The target was a helix-turn-helix domain-containing protein from Actinomycetes. Its site consisted of a short loop, the helices on either side of it, and one face of a helix further along the chain.

Target sequence: MNSERLSGLGLEPVLTTSELAEYLGVHVQAIYDLRTDGRGPAGMRVGREIRYRVSDVIRWLDGIHESQAVPAFGGEA

The binder was an antibody Fv, which started as: VH: QVQLQQPGAELVKPGASVKVSCKASGYIPIVHVFYWVKQRPGQGLEWIGRINPLLGIINYNQKFKGKATLTVDKSSSTAYMQLSSLTSEDSAVYYCAIMFMIGAIRNEYWGQGTSVTVSS VL: DIVMTQSQKFMSTSVGDRVSVTCKASQNINNYLAWYQQKPGQSPKALIYSATNRYSGVPDRFTGSGSGTDFTLTISNVQSEDLAEYFCQQSYSESETFGAGTKLELK

Predicted starting complex, target first:
Amino acid sequence: MNSERLSGLGLEPVLTTSELAEYLGVHVQAIYDLRTDGRGPAGMRVGREIRYRVSDVIRWLDGIHESQAVPAFGGEA
Amino acid sequence: QVQLQQPGAELVKPGASVKVSCKASGYIPIVHVFYWVKQRPGQGLEWIGRINPLLGIINYNQKFKGKATLTVDKSSSTAYMQLSSLTSEDSAVYYCAIMFMIGAIRNEYWGQGTSVTVSS
Amino acid sequence: DIVMTQSQKFMSTSVGDRVSVTCKASQNINNYLAWYQQKPGQSPKALIYSATNRYSGVPDRFTGSGSGTDFTLTISNVQSEDLAEYFCQQSYSESETFGAGTKLELK
Repeated sequence: MNSERLSGLGLEPVLTTSELAEYLGVHVQAIYDLRTDGRGPAGMRVGREIRYRVSDVIRWLDGIHESQAVPAFGGEA
Repeated sequence: QVQLQQPGAELVKPGASVKVSCKASGYIPIVHVFYWVKQRPGQGLEWIGRINPLLGIINYNQKFKGKATLTVDKSSSTAYMQLSSLTSEDSAVYYCAIMFMIGAIRNEYWGQGTSVTVSS
Repeated sequence: DIVMTQSQKFMSTSVGDRVSVTCKASQNINNYLAWYQQKPGQSPKALIYSATNRYSGVPDRFTGSGSGTDFTLTISNVQSEDLAEYFCQQSYSESETFGAGTKLELK
């Protein structure tokens, strides 16, 4: 079932840790490290596995990208 | 459509350092990786390391730890590799490459190489 | 480091032939194997990723196969422009490595 059909059903694509690592161009250990440090995208525990909603990954990437443009002064959240 | 521009040649003295640039142009997704490869004349390819600029994640071949330092200037989409304490063993062509995914499709582009010559 | 062994440094062939370049990994690397082509005086060019997937624009006569430790790049109907050096590369470990290369020559 492709992503276009899943979107038509209201289902969102999810990534495995390996798929996320491939997308980011990093080794899977880097994903585990980010998660341990609390610096990774939000994950869903499905049994013993972690899955990542594409929307959560995008939000996380946007947050990293925008923080690089934030003015140096004005540190309220 | 993506192009990587490297300087053609660098002539340097033993014991000095050199910083090789790799400027990317064209459309480049915010998630991408630069990596560097060494090739001595008539020899094969040696992987030096890679850098993910967005996440700040860098990996080196153990052989090049302490020899090579990878950085990126995100504002100019330019990757840099600095080689330190140069010896004749460092004389080689150095290639940069960029890799990124668009959906499930892998894209990879290479620079033309920089010839580094270490001589007195 | 994971050692990638290309046991033949040179291979002779003729236009129209079928030739296979082999690569062995020192440990299981699943399908994290790429093939590169390099012509004299040029940058490497990516041919295959994940052991079997061709990059866009790579002719169908290039076929990657294998998994685990034994991998093969097969060139069917060899053309004169295919005379080049071929490298395998693993990306299973954080320290990626190339094989030593195989030069494909005319008989």

Nothing here was measured: every structure and every effect on binding is a computed prediction. Binder residues carry H: for the heavy chain or L: for the light, and are numbered sequentially along each chain rather than by an antibody scheme. Residues without a prefix are the target's.

The first variant, H:M101→G, was predicted to be a weaker hit than the starting design. The methionine, in CDR-H3, had rested against Y23, and with glycine the antibody could not be placed reliably on the target. Glycine offers no side chain to cover an aromatic ring and also loosens a loop, either of which might have hurt. The methionine stayed.

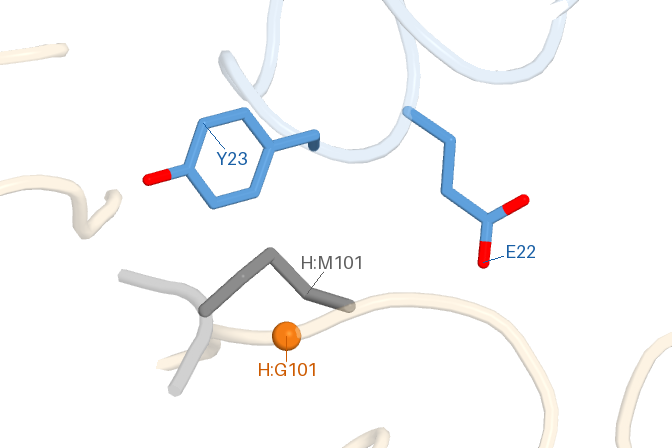
H:M101→G near E22 and Y23, with the old side chain in gray, the new residue in orange and the target's residues in blue. These views use one predicted model apiece and draw its polar contacts as dashes; only those that persist from model to model count as bonds in the text.

The bottom line on H:L54→Q was poorer predicted binding. This CDR-H2 leucine had lain against I64, while the glutamine variant had no dependable binding geometry. A polar amide was probably a poor partner for isoleucine's hydrocarbon surface, and the replacement was dropped.

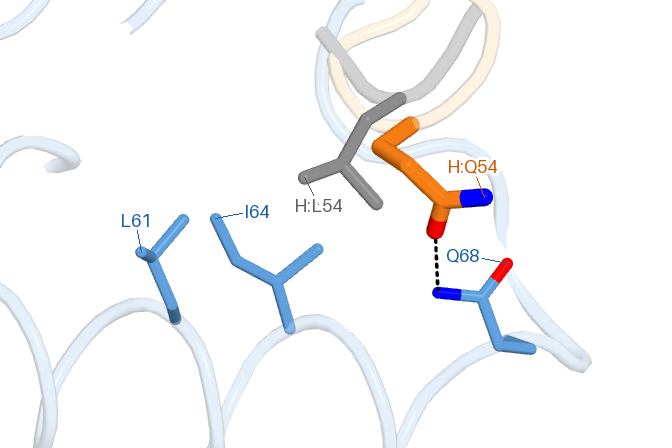
H:L54→Q, shown with the target's L61, I64 and Q68.

As a result of H:R50→H and H:L55→R, made together in CDR-H2, predicted affinity fell sharply. H:R50 had only grazed G25, V26 and H27, whereas H:L55 had nestled against L24 and W60. No trustworthy model of the new complex emerged. Putting a charge on that hydrophobic patch was a plausible cause, though the effects could not be separated. Neither replacement was kept.

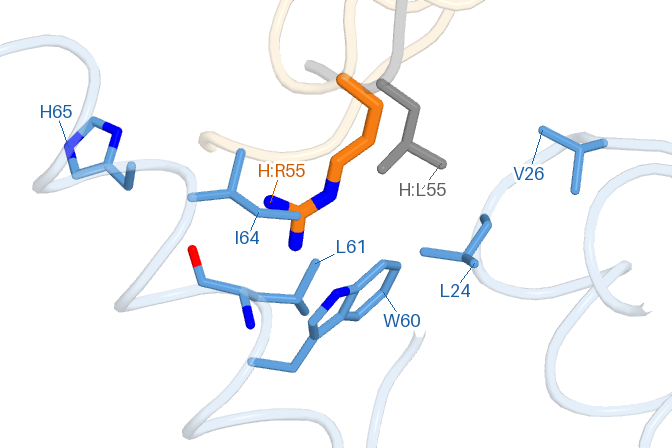
H:L55→R laid onto the earlier design's pose, among L24, V26, W60, L61, I64 and H65.

The binder with H:R50→N was modelled as a hit comparable to the starting design. The shorter asparagine just reached G25 and no longer brushed V26 or H27, while H:R106 settled against E22, already its salt bridge partner. The arginine's glancing contacts seemed to be worth little at this stage. The starting sequence remained the best design so far.

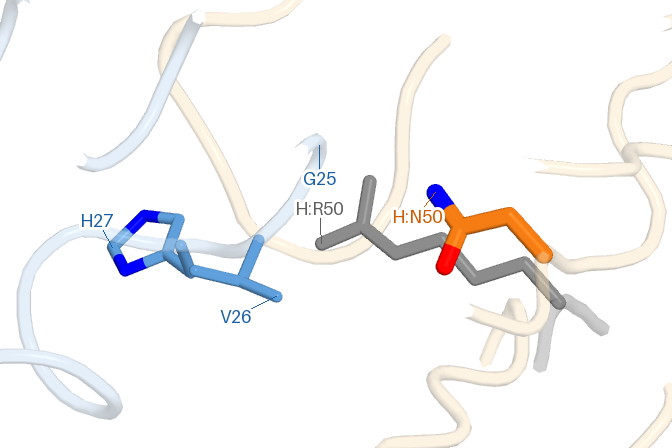
H:R50→N beside the target's G25, V26 and H27.

For H:I30→Y, in CDR-H1, the verdict was improved predicted binding. Isoleucine had touched H65 alone. Tyrosine lay against both L61 and H65 and hydrogen-bonded to the side chain and backbone of D62. A ring tipped with a hydroxyl likely suited this helix face, where greasy and polar groups sit side by side. Elsewhere, H:I57 picked up A30 and H:V31 let go of Y23. This variant became the best design so far.

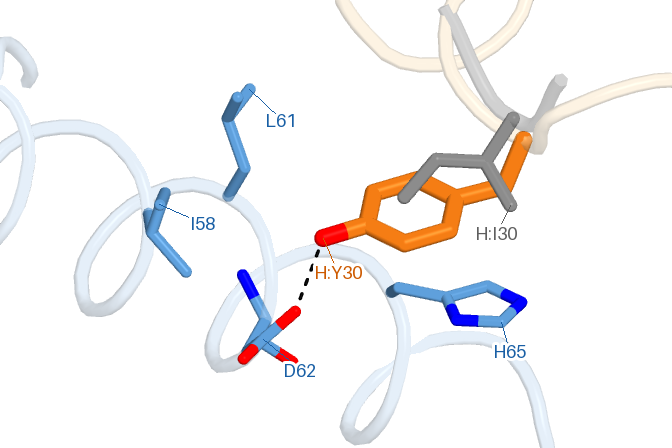
H:I30→Y with the target's I58, L61, D62 and H65.

After L:S50→R, in CDR-L2, computed affinity held. Serine had hardly reached E22, but arginine lay along it and formed a salt bridge. Meanwhile, H:Y30 lost its hydrogen bond to the D62 backbone. That loss, or the cost of stripping water from charged groups, may have cancelled the gain. The serine was retained.

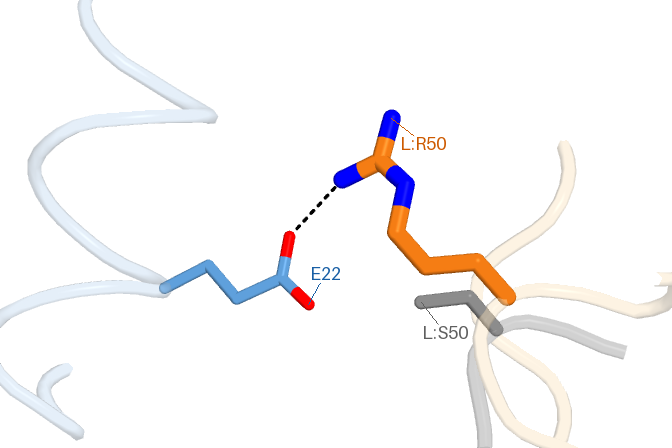
L:S50→R next to the target's E22.

With H:V33→T, in CDR-H1, the binder was predicted to be a stronger hit than the best design so far. Valine had simply sat against G25. Threonine, nearly the same shape but with a hydroxyl in place of a methyl, kept that contact and added hydrogen bonds to the backbone of L24 and G25. Satisfying the main chain where the helix ends apparently outweighed the loss of the salt bridge between H:R106 and E22. H:R50 also closed in on G25, and the threonine was carried forward alongside H:Y30.

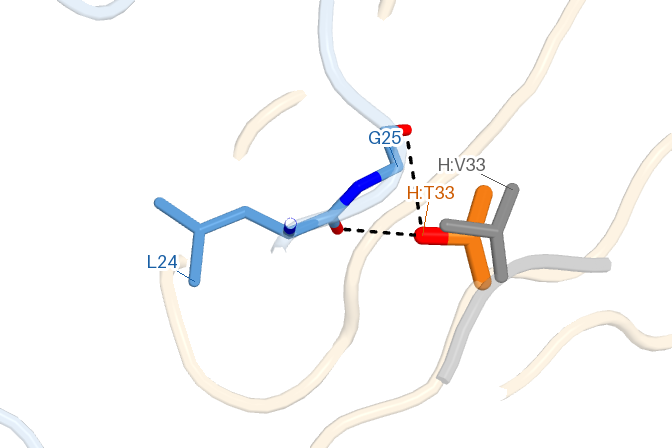
H:V33→T with the target's L24 and G25.

L:S50→R was then tried on this updated design, and the bottom line was unchanged predicted binding. Here the serine already hydrogen-bonded to E22, so arginine's close contact and salt bridge replaced an existing interaction. H:R106 regained its own bridge to E22 and H:V31 returned to Y23, while H:R50 eased off G25. Extra charge pairing at E22 again seemed to buy little, and the arginine was not adopted.

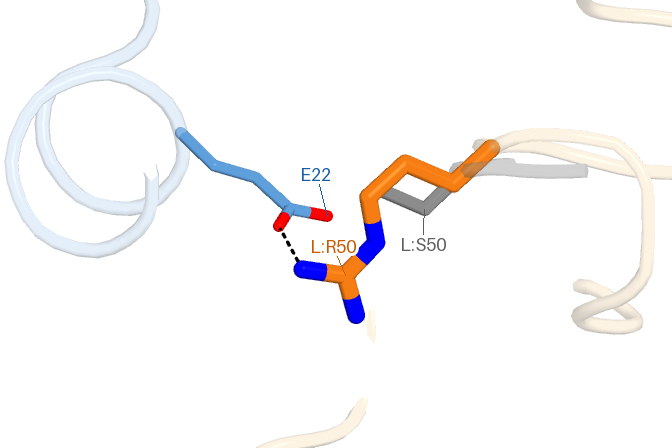
L:S50→R and the target's E22 in close-up.

As a result of H:L55→W, predicted affinity dropped steeply. Leucine had fitted against L24 and W60, but with tryptophan the complex could not be modelled with confidence. Since tryptophan is hydrophobic too, the likely trouble was its size and rigid shape. The leucine stayed.

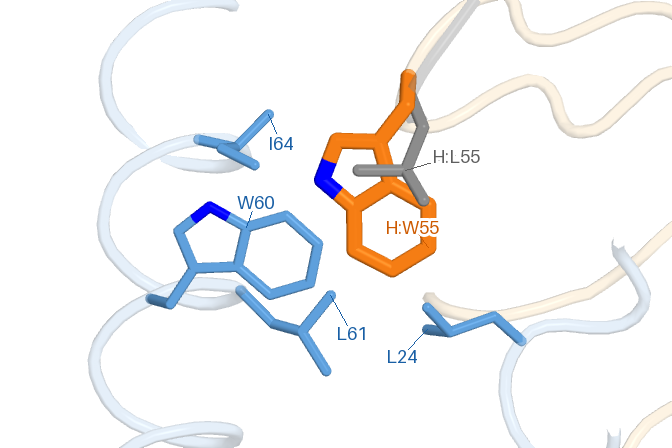
H:L55→W laid onto the earlier design's pose, with L24, W60, L61 and I64.

The binder with both H:T33→Y and L:S50→H was computed to be a far weaker hit than the best design so far. Tyrosine still touched G25 but gave up threonine's hydrogen bonds to the L24 and G25 backbone. Histidine preserved the hydrogen bond to E22 and leaned on that residue, and the H:R106 salt bridge to E22 returned. The lost backbone bonds were the likelier cause, since tyrosine holds its hydroxyl much further out, but neither replacement was tested alone. Both were discarded.

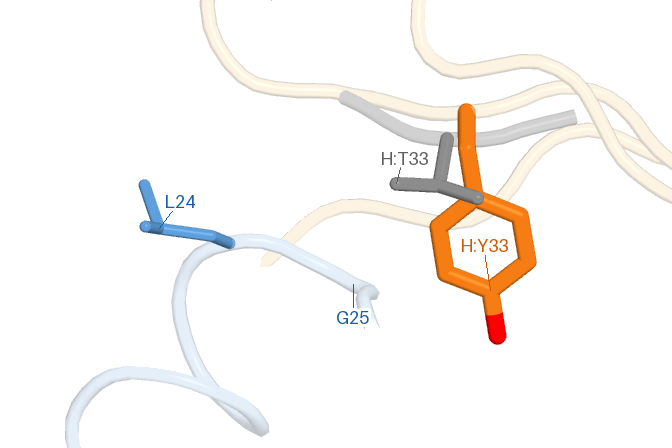
H:T33→Y beside the target's L24 and G25.

The upshot of H:Y30→H was poorer predicted binding. Histidine stayed against H65 but lost the contact with L61 and the hydrogen bond to D62, suggesting that a smaller ring lacked the necessary reach. H:L54 also slipped off H65, and H:R50 off G25. Renewed contacts from H:V31 to Y23 and from H:R106 to E22 did not make up the difference, and tyrosine kept its place.

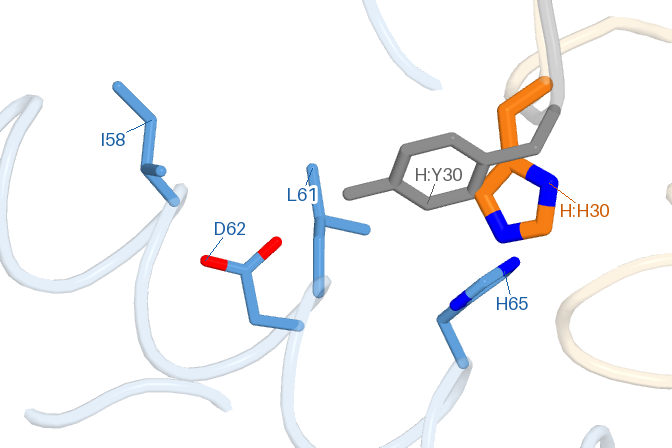
H:Y30→H with the target's I58, L61, D62 and H65.

Following H:N59→S, in CDR-H2, expected affinity held steady. Asparagine had skimmed V26 and H27, and serine skimmed only H27, as might be expected of a position at the rim of the interface. H:V31 lost its contact with L24, and H:R50 those with G25 and V26; why these losses cost so little was unclear. The replacement was not carried forward.

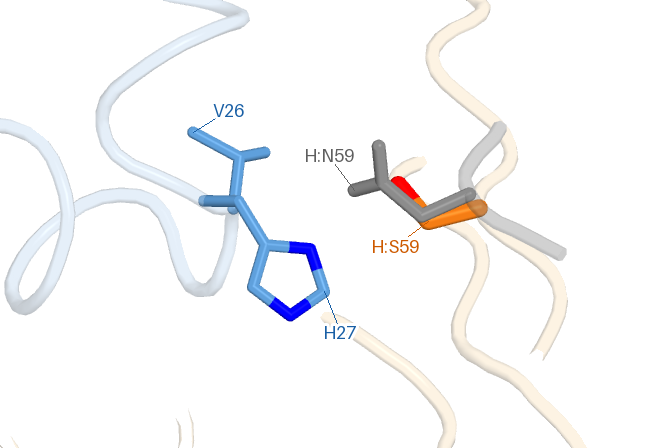
H:N59→S near the target's V26 and H27.

Carrying H:N52→Q in CDR-H2 and H:M101→F in CDR-H3, the binder was a stronger predicted hit than the best design so far. Glutamine did what asparagine had done, hydrogen-bonding to the L24 backbone and resting on V26. Phenylalanine covered E22 as well as methionine's old partner, Y23. Nearby, H:R50 traded its packing against G25 for a hydrogen bond to that residue's backbone, and H:L55 lost touch with L24. The broad ring, the longer amide or both could have been responsible. The pair went forward together.

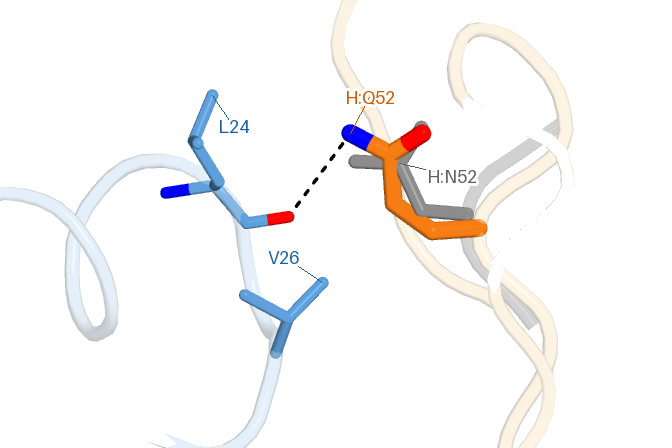
H:N52→Q with the target's L24 and V26.

The bottom line on H:I57→F, in CDR-H2, was that modelled binding was essentially unaffected. Phenylalanine kept isoleucine's contacts with V26 and A30 and extended to L34. However, H:R50 lost its hydrogen bond to the G25 backbone and came to rest against H27. The added hydrophobic contact may have merely offset that change. Isoleucine remained.

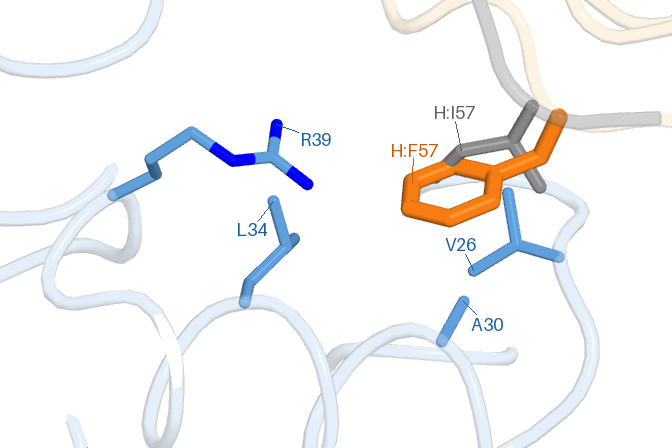
H:I57→F among the target's V26, A30, L34 and R39.

As a result of H:F101→Q, predicted affinity decreased greatly. Glutamine still lay against E22, and their backbones formed a hydrogen bond, but the contact with Y23 vanished. So did the hydrogen bonds from H:R50 to G25 and from L:Y32 to S18, along with the contact between H:L54 and H65. Taken with the earlier glycine variant, this suggested that the position needed a substantial nonpolar side chain against Y23. The phenylalanine was kept.

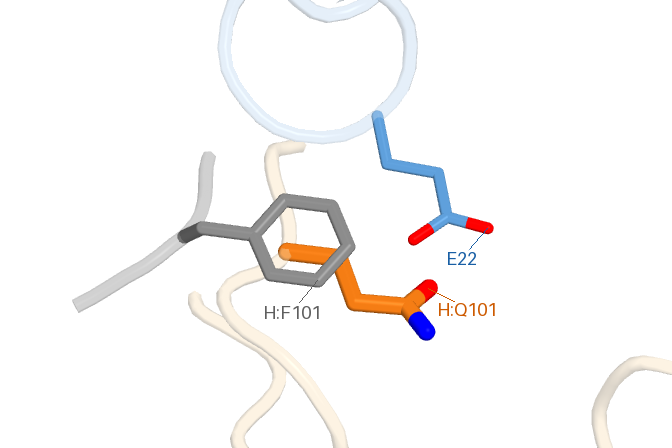
H:F101→Q beside E22, with the old binder laid onto the new pose.

The binder with H:Q52→F was predicted to be a much weaker hit than the best design so far. The ring pressed against L24 and V26 but could not supply glutamine's hydrogen bond to the L24 backbone. H:V31 lost L24 as well, although H:L55 gained L34 and I64. Covering a polar backbone group without giving it a partner probably cost more than the new hydrophobic contacts returned, and the glutamine stayed.

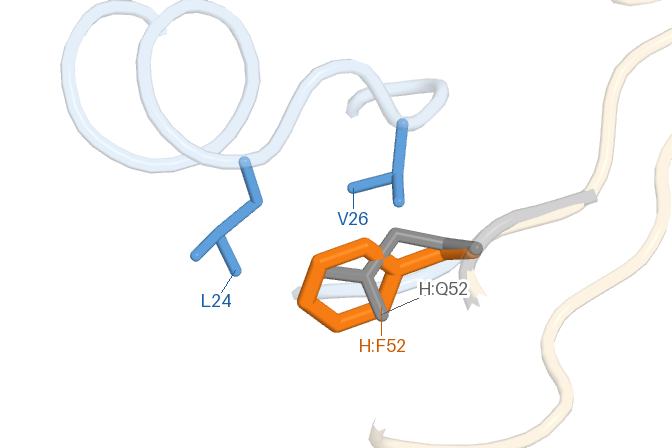
H:Q52→F with the target's L24 and V26.

The best design overall combined H:I30→Y, H:V33→T, H:N52→Q and H:M101→F with an unchanged light chain, and was predicted to bind far better than the starting design.

Final sequence: VH: QVQLQQPGAELVKPGASVKVSCKASGYIPYVHTFYWVKQRPGQGLEWIGRIQPLLGIINYNQKFKGKATLTVDKSSSTAYMQLSSLTSEDSAVYYCAIMFFIGAIRNEYWGQGTSVTVSS VL: DIVMTQSQKFMSTSVGDRVSVTCKASQNINNYLAWYQQKPGQSPKALIYSATNRYSGVPDRFTGSGSGTDFTLTISNVQSEDLAEYFCQQSYSESETFGAGTKLELK

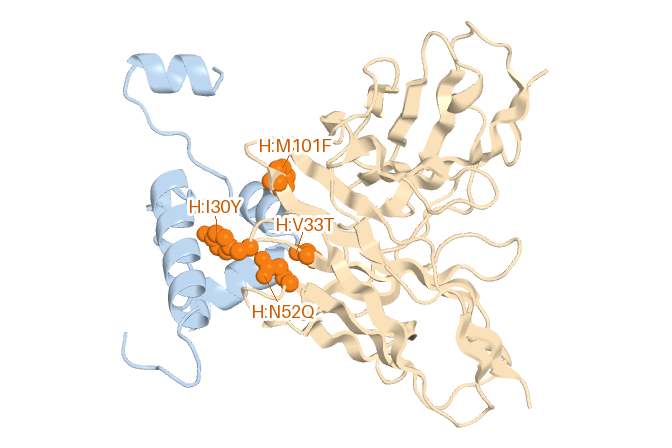
The whole final complex, with the target in pale blue, the binder in pale orange and the side chains that differ from the start as orange spheres.

What the predictions favored at the center of this site was hydrogen bonding to the target's backbone at L24 and G25. That meant a compact, hydroxyl-bearing residue at H:33 and an amide at H:52, with H:R50 joining in by the final design. Around this polar center they favored well-fitted hydrophobic contacts: phenylalanine or methionine at H:101 against Y23, leucine at H:54 against I64, and leucine at H:55 against W60. At H:30 they preferred tyrosine, long enough to lie across L61 and H65 while bonding to D62.

The predictions argued against aromatic rings in place of the backbone-binding residues, clearly at H:52 and probably at H:33. They also disfavored glycine or glutamine at H:101, glutamine at H:54, and extra bulk, or possibly charge, at H:55. A salt bridge from L:50 to E22, a larger side chain at H:57 and a smaller one at H:59 made little predicted difference. Overall, the modelled target favored a binder that gave its exposed backbone polar partners and met its hydrophobic patches with side chains of matching size.